A small helical protein offers a binder little to hold. This site on an acyl carrier protein from an unclassified Pseudomonas consisted of helix surfaces and nearby loops, where alanines, prolines and leucines sat among polar side chains. The chemical problem was to cover the greasy patches without stranding polar groups away from water.

Target: MNATPLAVIADYFLREPNELLPHLHLIDDLGADSLEILEITEALNERLGIDIPERQLAHIRTVGELCALAHSQIR

Starting nanobody: QVQLQESGGGLVQAGGSLRLSCAASGSISSKYVIGWYRQAPGKQRELVAVIVVEATNYADSVKGRFTISRDNAKNTVYLQMDSLRPEDTAVYYCNAMNQYDADIEYWGQGTQVTVSS

In silico complex, binder last:
Amino acid sequence: MNATPLAVIADYFLREPNELLPHLHLIDDLGADSLEILEITEALNERLGIDIPERQLAHIRTVGELCALAHSQIR
Amino acid sequence: QVQLQESGGGLVQAGGSLRLSCAASGSISSKYVIGWYRQAPGKQRELVAVIVVEATNYADSVKGRFTISRDNAKNTVYLQMDSLRPEDTAVYYCNAMNQYDADIEYWGQGTQVTVSS
Repeated sequence: MNATPLAVIADYFLREPNELLPHLHLIDDLGADSLEILEITEALNERLGIDIPERQLAHIRTVGELCALAHSQIR
Repeated sequence: QVQLQESGGGLVQAGGSLRLSCAASGSISSKYVIGWYRQAPGKQRELVAVIVVEATNYADSVKGRFTISRDNAKNTVYLQMDSLRPEDTAVYYCNAMNQYDADIEYWGQGTQVTVSS
């Protein structure tokens, strides 16, 4: 499993990783709704072998914040 | 190529504080995820804190006690460690990983932190 969190998120939005700047908002800039954010989180869990706590998602707004959360769960 | 150098470790009494620094050769751009890891004797290396540009996250064991930050002008990342406990005793390593290519990763040599009771 050599994917990065950024690469997983980029694949979800059908973009290249370098197109997903850390400051972009998942909802306001990328158009995700709450269900899509849960889908992205599940993709992160599966691809990276992690278990992101759903309660921590309430504070996540940007690509960078989701990446930092995912990185914090990688062992 | 990036070289990382940690400093700021030492011996400190439980309840005390230390600030670790990770100085990088060359610019640490937004393309790198910067992390602090630690390894205690006989244990596997574990993540302590991570910063992606300005977004931060922490291992549960250090939340509320440790703070990661960066100073772009000095090309340096810090780990402020407060309310230190004996179980925080470890060698602390700075890590930079390319957000676009996980094979591009750099480690510092580490700095020892020892917390006595």

Nothing was measured in a lab: the structures were computed, and so was every outcome. Nanobody residues are numbered sequentially along the chain.

## Step 1: V50T + N57W

In the binder's CDR2, Val50 lay against target Ala68, His71 and Ser72, while Asn57 touched Ala68 and Leu69 and hydrogen-bonded to Ser72. In the V50T + N57W variant, predicted recognition of the target was poorer than in the starting design.

Thr50 lost Ser72, and Trp57 lost Ala68 but kept the hydrogen bond. Binder Met97 gained contact with His71. Either a hydroxyl in a greasy spot or a bulky ring against the helix could have been responsible.

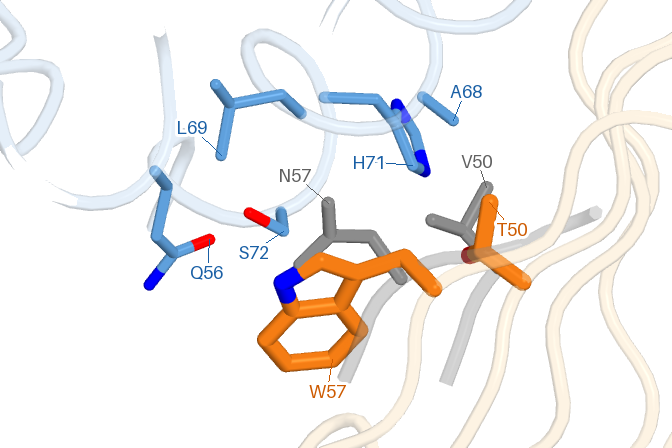
V50T + N57W near target Ala68, Leu69, His71 and Ser72, with old side chains gray, new ones orange and target residues blue. Only one of the repeated predictions is pictured each time, with dashes for its possible hydrogen bonds; a bond that most other predictions lack is treated as absent in the text.

## Step 2: V50I

This mutation lengthened binder Val50, which touched target Ala68, His71 and Ser72, by one carbon. Once V50I was in the sequence, predicted affinity was essentially unchanged.

Ile50 held Ala68 and His71 but let go of Ser72. Either branched hydrocarbon apparently served, and the starting design stayed in place.

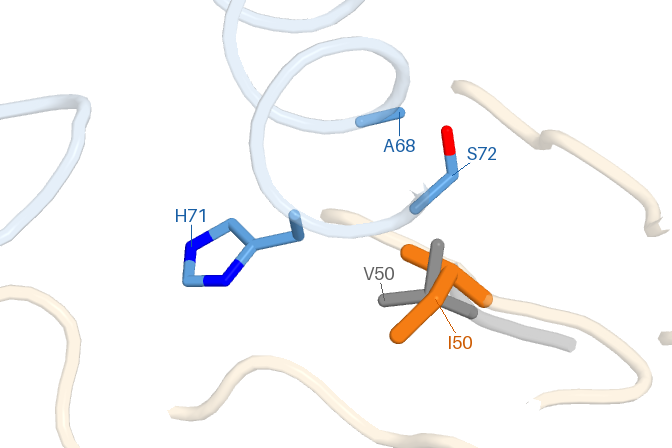
V50I beside target Ala68, His71 and Ser72.

## Step 3: A55K

Binder Ala55, in CDR2, rested on target Gly64 and Glu65. A55K rendered the binder far less potent at binding in the prediction.

The variant had no reliable pose. Lysine near a glutamate suggests a salt bridge, but glycine lets a partner approach very closely, and there may have been no room for a long, charged chain.

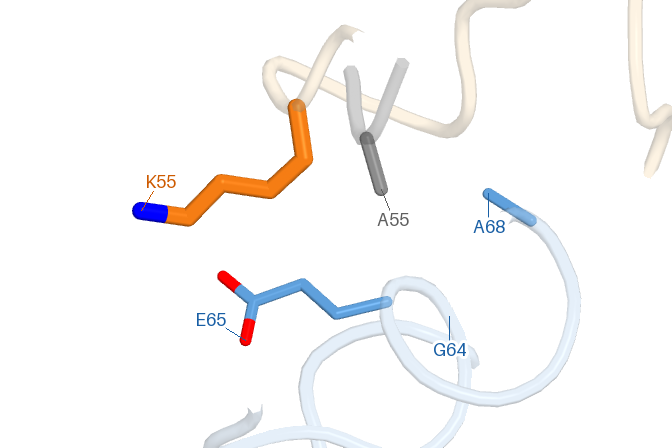
A55K near target Gly64, Glu65 and Ala68.

## Step 4: V52F + M97F

Binder Val52 in CDR2 touched target Cys67 and Ala68, and Met97 in CDR3 only grazed His71. In the V52F + M97F variant, modelled recognition was better, making it the best design so far.

Phe52 gave up Ala68 but spanned Leu6, Pro22, Gly64 and Cys67, while Phe97 met Thr4 and His71. Elsewhere on the binder, Tyr37 gained a hydrogen bond to His71, Ala102 reached Ala3, and Val50 lost Ser72. The rings probably covered surface that the old side chains had left open, though their shares could not be separated.

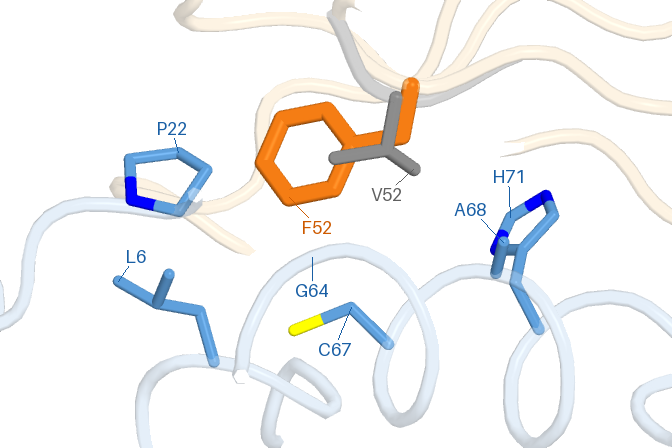
V52F among target Leu6, Pro22, Gly64, Cys67 and Ala68.

## Step 5: F52S + N57D

Binder Phe52 covered target Leu6, Pro22, Gly64 and Cys67. Asn57 touched Leu69 and, in this model, hydrogen-bonded to Gln56 and Ser72. Taken together, F52S + N57D appeared to strongly disfavor predicted binding.

No dependable arrangement emerged. Serine would leave the nonpolar patch uncovered, and aspartate would replace a hydrogen-bond donor with a charge. Either could have done the damage.

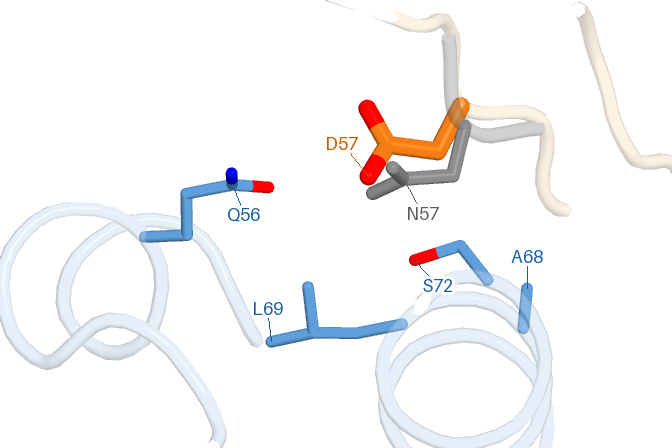
N57D laid onto the earlier design's pose, near target Gln56, Leu69 and Ser72.

## Step 6: K31E + Y100W

Binder Lys31 in CDR1 had no consistent partner, while Tyr100 in CDR3 lay on target Leu6, Pro17 and Asn18. K31E + Y100W was a predicted improvement and became the best design so far.

Glu31 also stayed clear of the target. Trp100 kept Pro17 and Asn18, and both it and Phe52 lost Leu6, so the contacts did not explain the gain. A broader ring may have suited the proline, or the charge reversal may have helped at a distance.

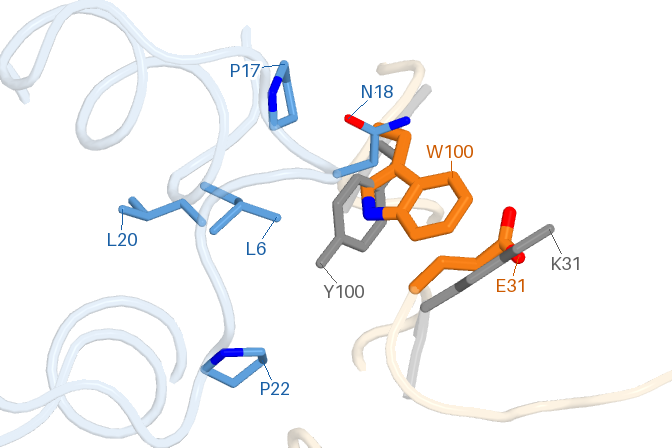
K31E + Y100W, with target Leu6, Pro17 and Asn18.

## Step 7: V33Y + F52R

Binder Val33 in CDR1 touched target His71, and Phe52 covered Pro22, Gly64 and Cys67. In the V33Y + F52R variant, computed recognition was much poorer than in the best design so far.

The model could not settle on a complex. Tyrosine may have crowded His71, and arginine would bring a charge to a nonpolar patch.

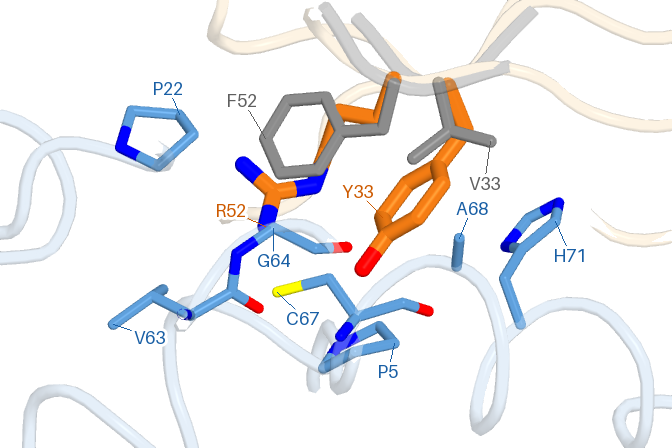
V33Y + F52R laid onto the earlier design's pose, near target Pro22, Gly64, Cys67 and His71.

## Step 8: D103Y

Binder Asp103 in CDR3 only brushed target Asn2. Once D103Y was in the sequence, expected affinity stayed about the same.

Tyr103 did settle against Asn2, but a contact so near the target's presumably mobile N-terminus seemed to be worth little. The mutation was not kept.

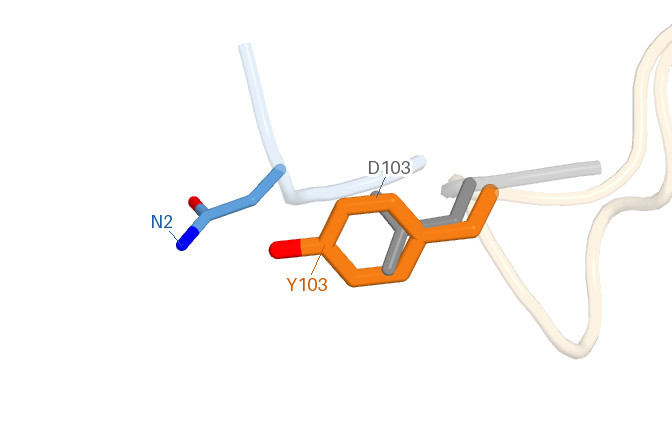
D103Y beside target Asn2.

## Step 9: F52G + D103T

These mutations replaced binder Phe52, on target Pro22, Gly64 and Cys67, and Asp103, at the fringe of Asn2. F52G + D103T rendered the modelled binder far less potent.

No trustworthy pose was found. Since position 103 had tolerated tyrosine, glycine was the likelier cause: it removed the ring entirely and may have loosened CDR2.

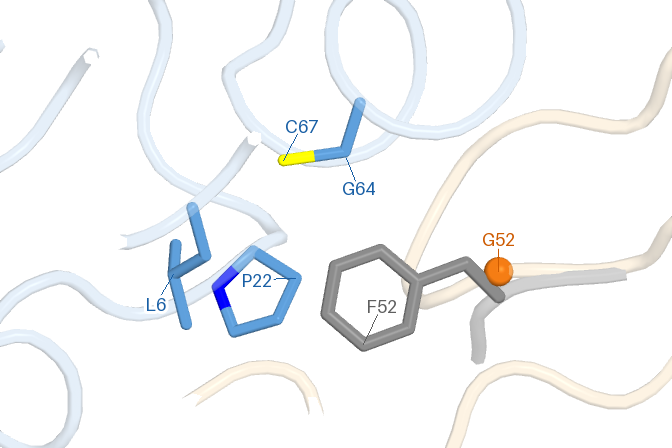
F52G laid onto the earlier design's pose, near target Leu6, Pro22, Gly64 and Cys67.

## Step 10: N98H

Binder Asn98 in CDR3 made only glancing contact with target Thr4. In the N98H variant, predicted recognition was poorer.

His98 was just as marginal, but its surroundings changed. Binder Trp100 reached Leu6, while Tyr37 lost its hydrogen bond to His71 and Gln99 lost one to the Leu6 backbone. The larger side chain may have nudged CDR3 out of position.

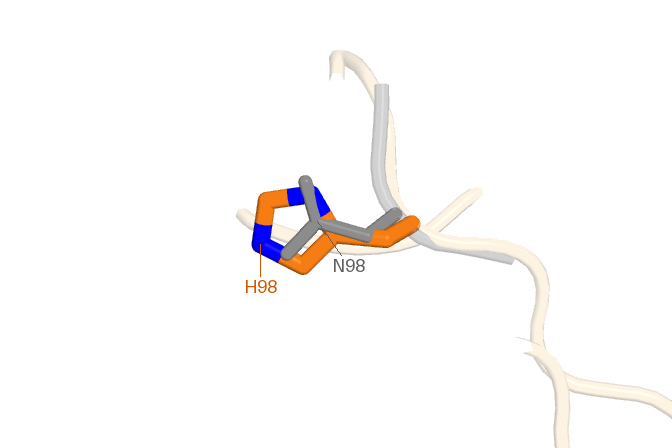
N98H, with no target residue close enough to be drawn.

## Step 11: F52I

Here binder Phe52, on target Pro22, Gly64 and Cys67, was changed alone. Taken on its own, F52I appeared to strongly disfavor binding in the model.

Ile52 kept Pro22 and Cys67 but traded Gly64 for Ala68. Binder Phe97 left Thr4, and the Tyr37 bond to His71 and Gln99 bond to Leu6 disappeared. Hydrophobicity was evidently not enough. A flat ring probably fitted over the glycine in a way that seated the rest of the interface.

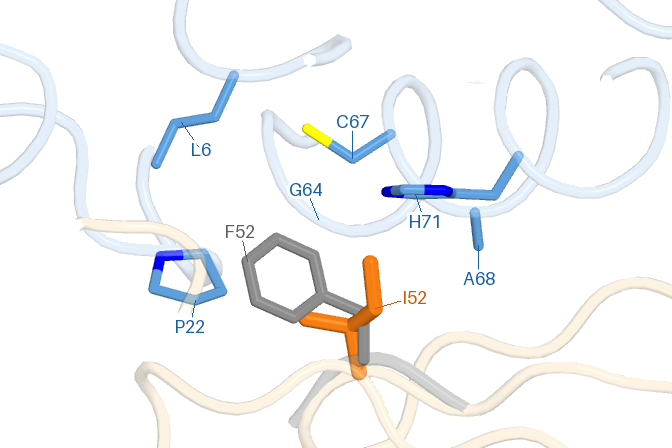
F52I among target Pro22, Gly64, Cys67 and Ala68.

## Step 12: Q99Y + W100L

Binder Gln99 made a backbone hydrogen bond with target Thr4, lay against Leu6 and bonded to that residue's backbone. Trp100 covered Pro17 and Asn18. Q99Y + W100L was predicted to be a large setback.

Tyr99 kept the Thr4 bond and touched Pro5, Leu6, Cys67 and His71, but lacked the bond to Leu6. Leu100 only skimmed Leu6 and Pro17, and binder Ala102 left Ala3. The added packing apparently could not compensate, though neither mutation was isolated.

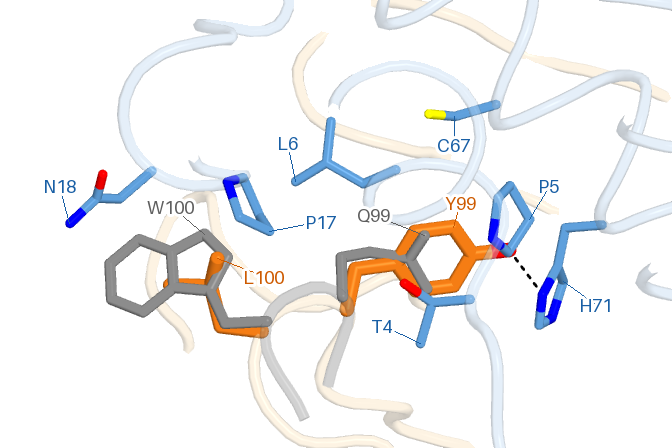
Q99Y + W100L near target Thr4, Leu6, Pro17 and Asn18.

## Step 13: A102E

Binder Ala102 in CDR3 touched target Asn2 and Ala3. In the A102E variant, computed recognition was about equal to that of the best design so far.

Glu102 retained only Asn2. At this edge the charge could probably stay in water, costing little and adding little. Alanine was kept.

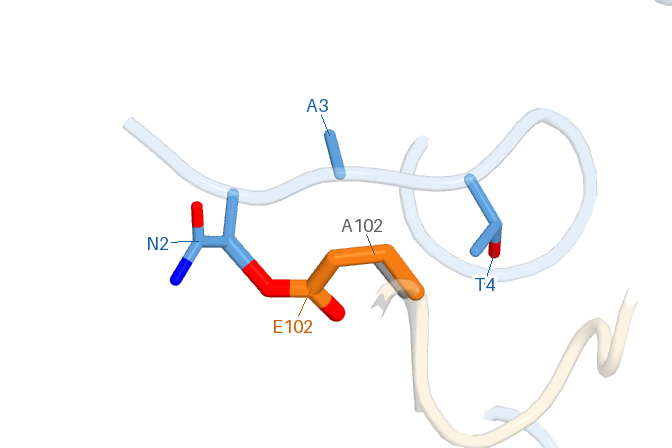
A102E near target Asn2, Ala3 and Thr4.

## Step 14: V50I + N57S

Binder Val50 touched target Ala68 and His71, while Asn57 lay along Ala68, Leu69 and Ser72, hydrogen-bonding to the last. Once V50I + N57S was in the sequence, predicted affinity hardly moved, and the pair was not adopted.

Ile50 added Ser72, Ser57 only grazed Ala68 and Ser72, and binder Tyr37 lost its bond to His71. Neither lost hydrogen bond seemed indispensable, although the isoleucine may have offset a cost.

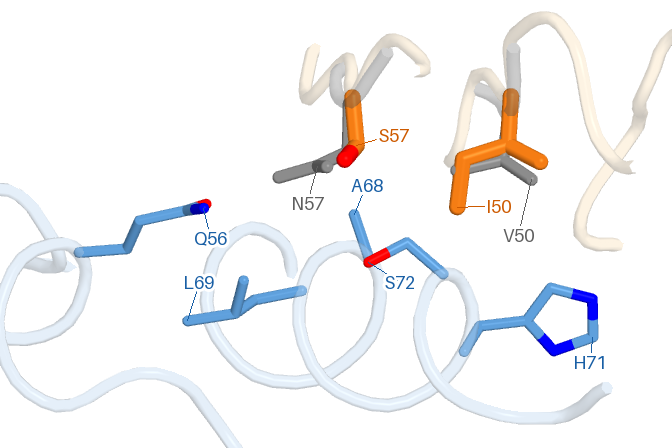
V50I + N57S near target Ala68, Leu69, His71 and Ser72.

## Step 15: N98S

Binder Asn98, only just within reach of target Thr4, was shortened to serine. N98S rendered the binder more potent in the prediction, and this became the best design so far.

Ser98 made the same faint contact, so the interface offered no direct explanation. With histidine worse and serine better, a small residue here may have let CDR3 adopt its binding shape more easily.

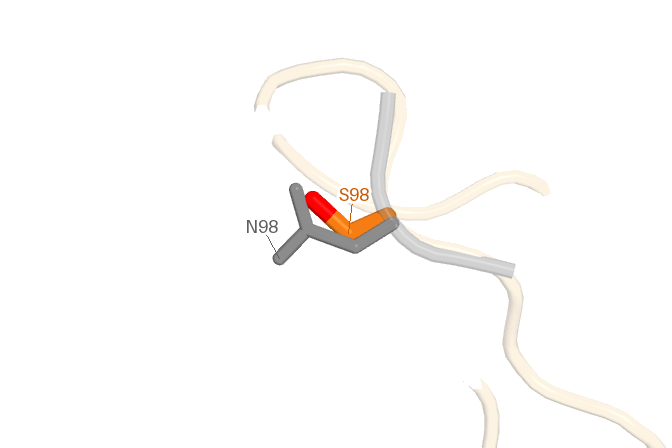
N98S, with no target residue near enough to show.

## Step 16: V33P

Binder Val33 sat against target His71. In the V33P variant, modelled recognition was far poorer.

Pro33 still touched His71, but binder Tyr37 switched its hydrogen bond from His71 to the Ile74 backbone. Val50 gained Ser72, Phe97 left Thr4, and Gln99 lost its bond to Leu6. Proline restricts the backbone and lacks an amide hydrogen, so it may have distorted the binding face.

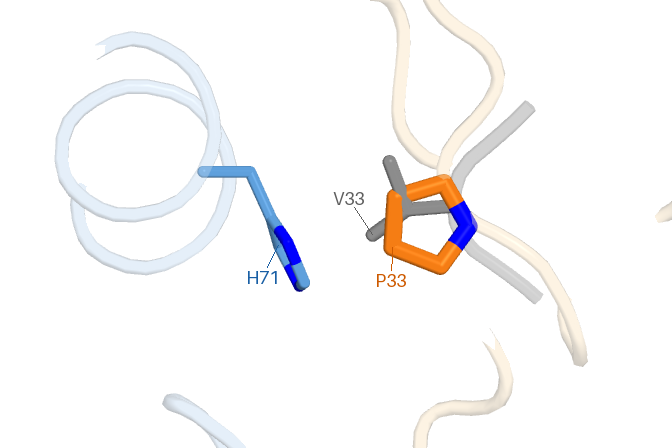
V33P beside target His71.

## Step 17: V53I + N57L

Binder Val53 in CDR2 touched target Pro22, and Asn57 touched Leu69 and hydrogen-bonded to Ser72. Taken together, V53I + N57L appeared to strongly disfavor computed binding.

Ile53 stayed on Pro22, Leu57 kept only Leu69, and binder Ala55 gained Gly64. Since serine had been tolerated at 57, the missing bond alone was an unlikely explanation. Greasy bulk beside Ser72, or crowding at 53, may have mattered more.

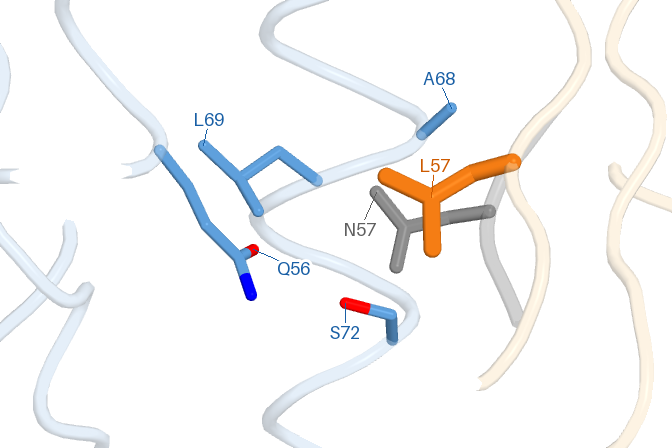
V53I + N57L, shown at position 57 near target Ala68, Leu69 and Ser72.

## What this target wants

The best design overall came from step 15 and carried K31E + V52F + M97F + N98S + Y100W. Its modelled interface was confident, and its predicted binding far better than at the start.

Final nanobody: QVQLQESGGGLVQAGGSLRLSCAASGSISSEYVIGWYRQAPGKQRELVAVIFVEATNYADSVKGRFTISRDNAKNTVYLQMDSLRPEDTAVYYCNAFSQWDADIEYWGQGTQVTVSS

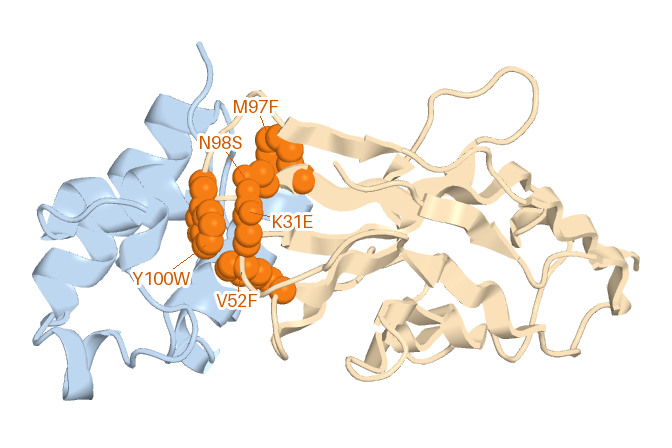
The final complex, with the target pale blue, the binder pale orange and side chains that differ from the start as orange spheres.

Above all, the predictions favored a flat aromatic ring at binder position 52, over target Pro22, Gly64 and Cys67. Around target His71, the best arrangement used Val33, Tyr37, Phe97 and a branched hydrocarbon at 50. In CDR3, they favored small Ser98, Gln99 hydrogen-bonding to target Thr4 and Leu6, and an aromatic at 100 against Pro17 and Asn18. Position 55 did better with alanine, and compact, neutral, polar residues were tolerated at 57, while 102 and 103 offered some freedom.

The predictions argued against losing the ring at 52, and against lysine at 55, proline at 33 and histidine at 98. Bulky or charged residues at 57 also looked best avoided, though they were only tried alongside other mutations.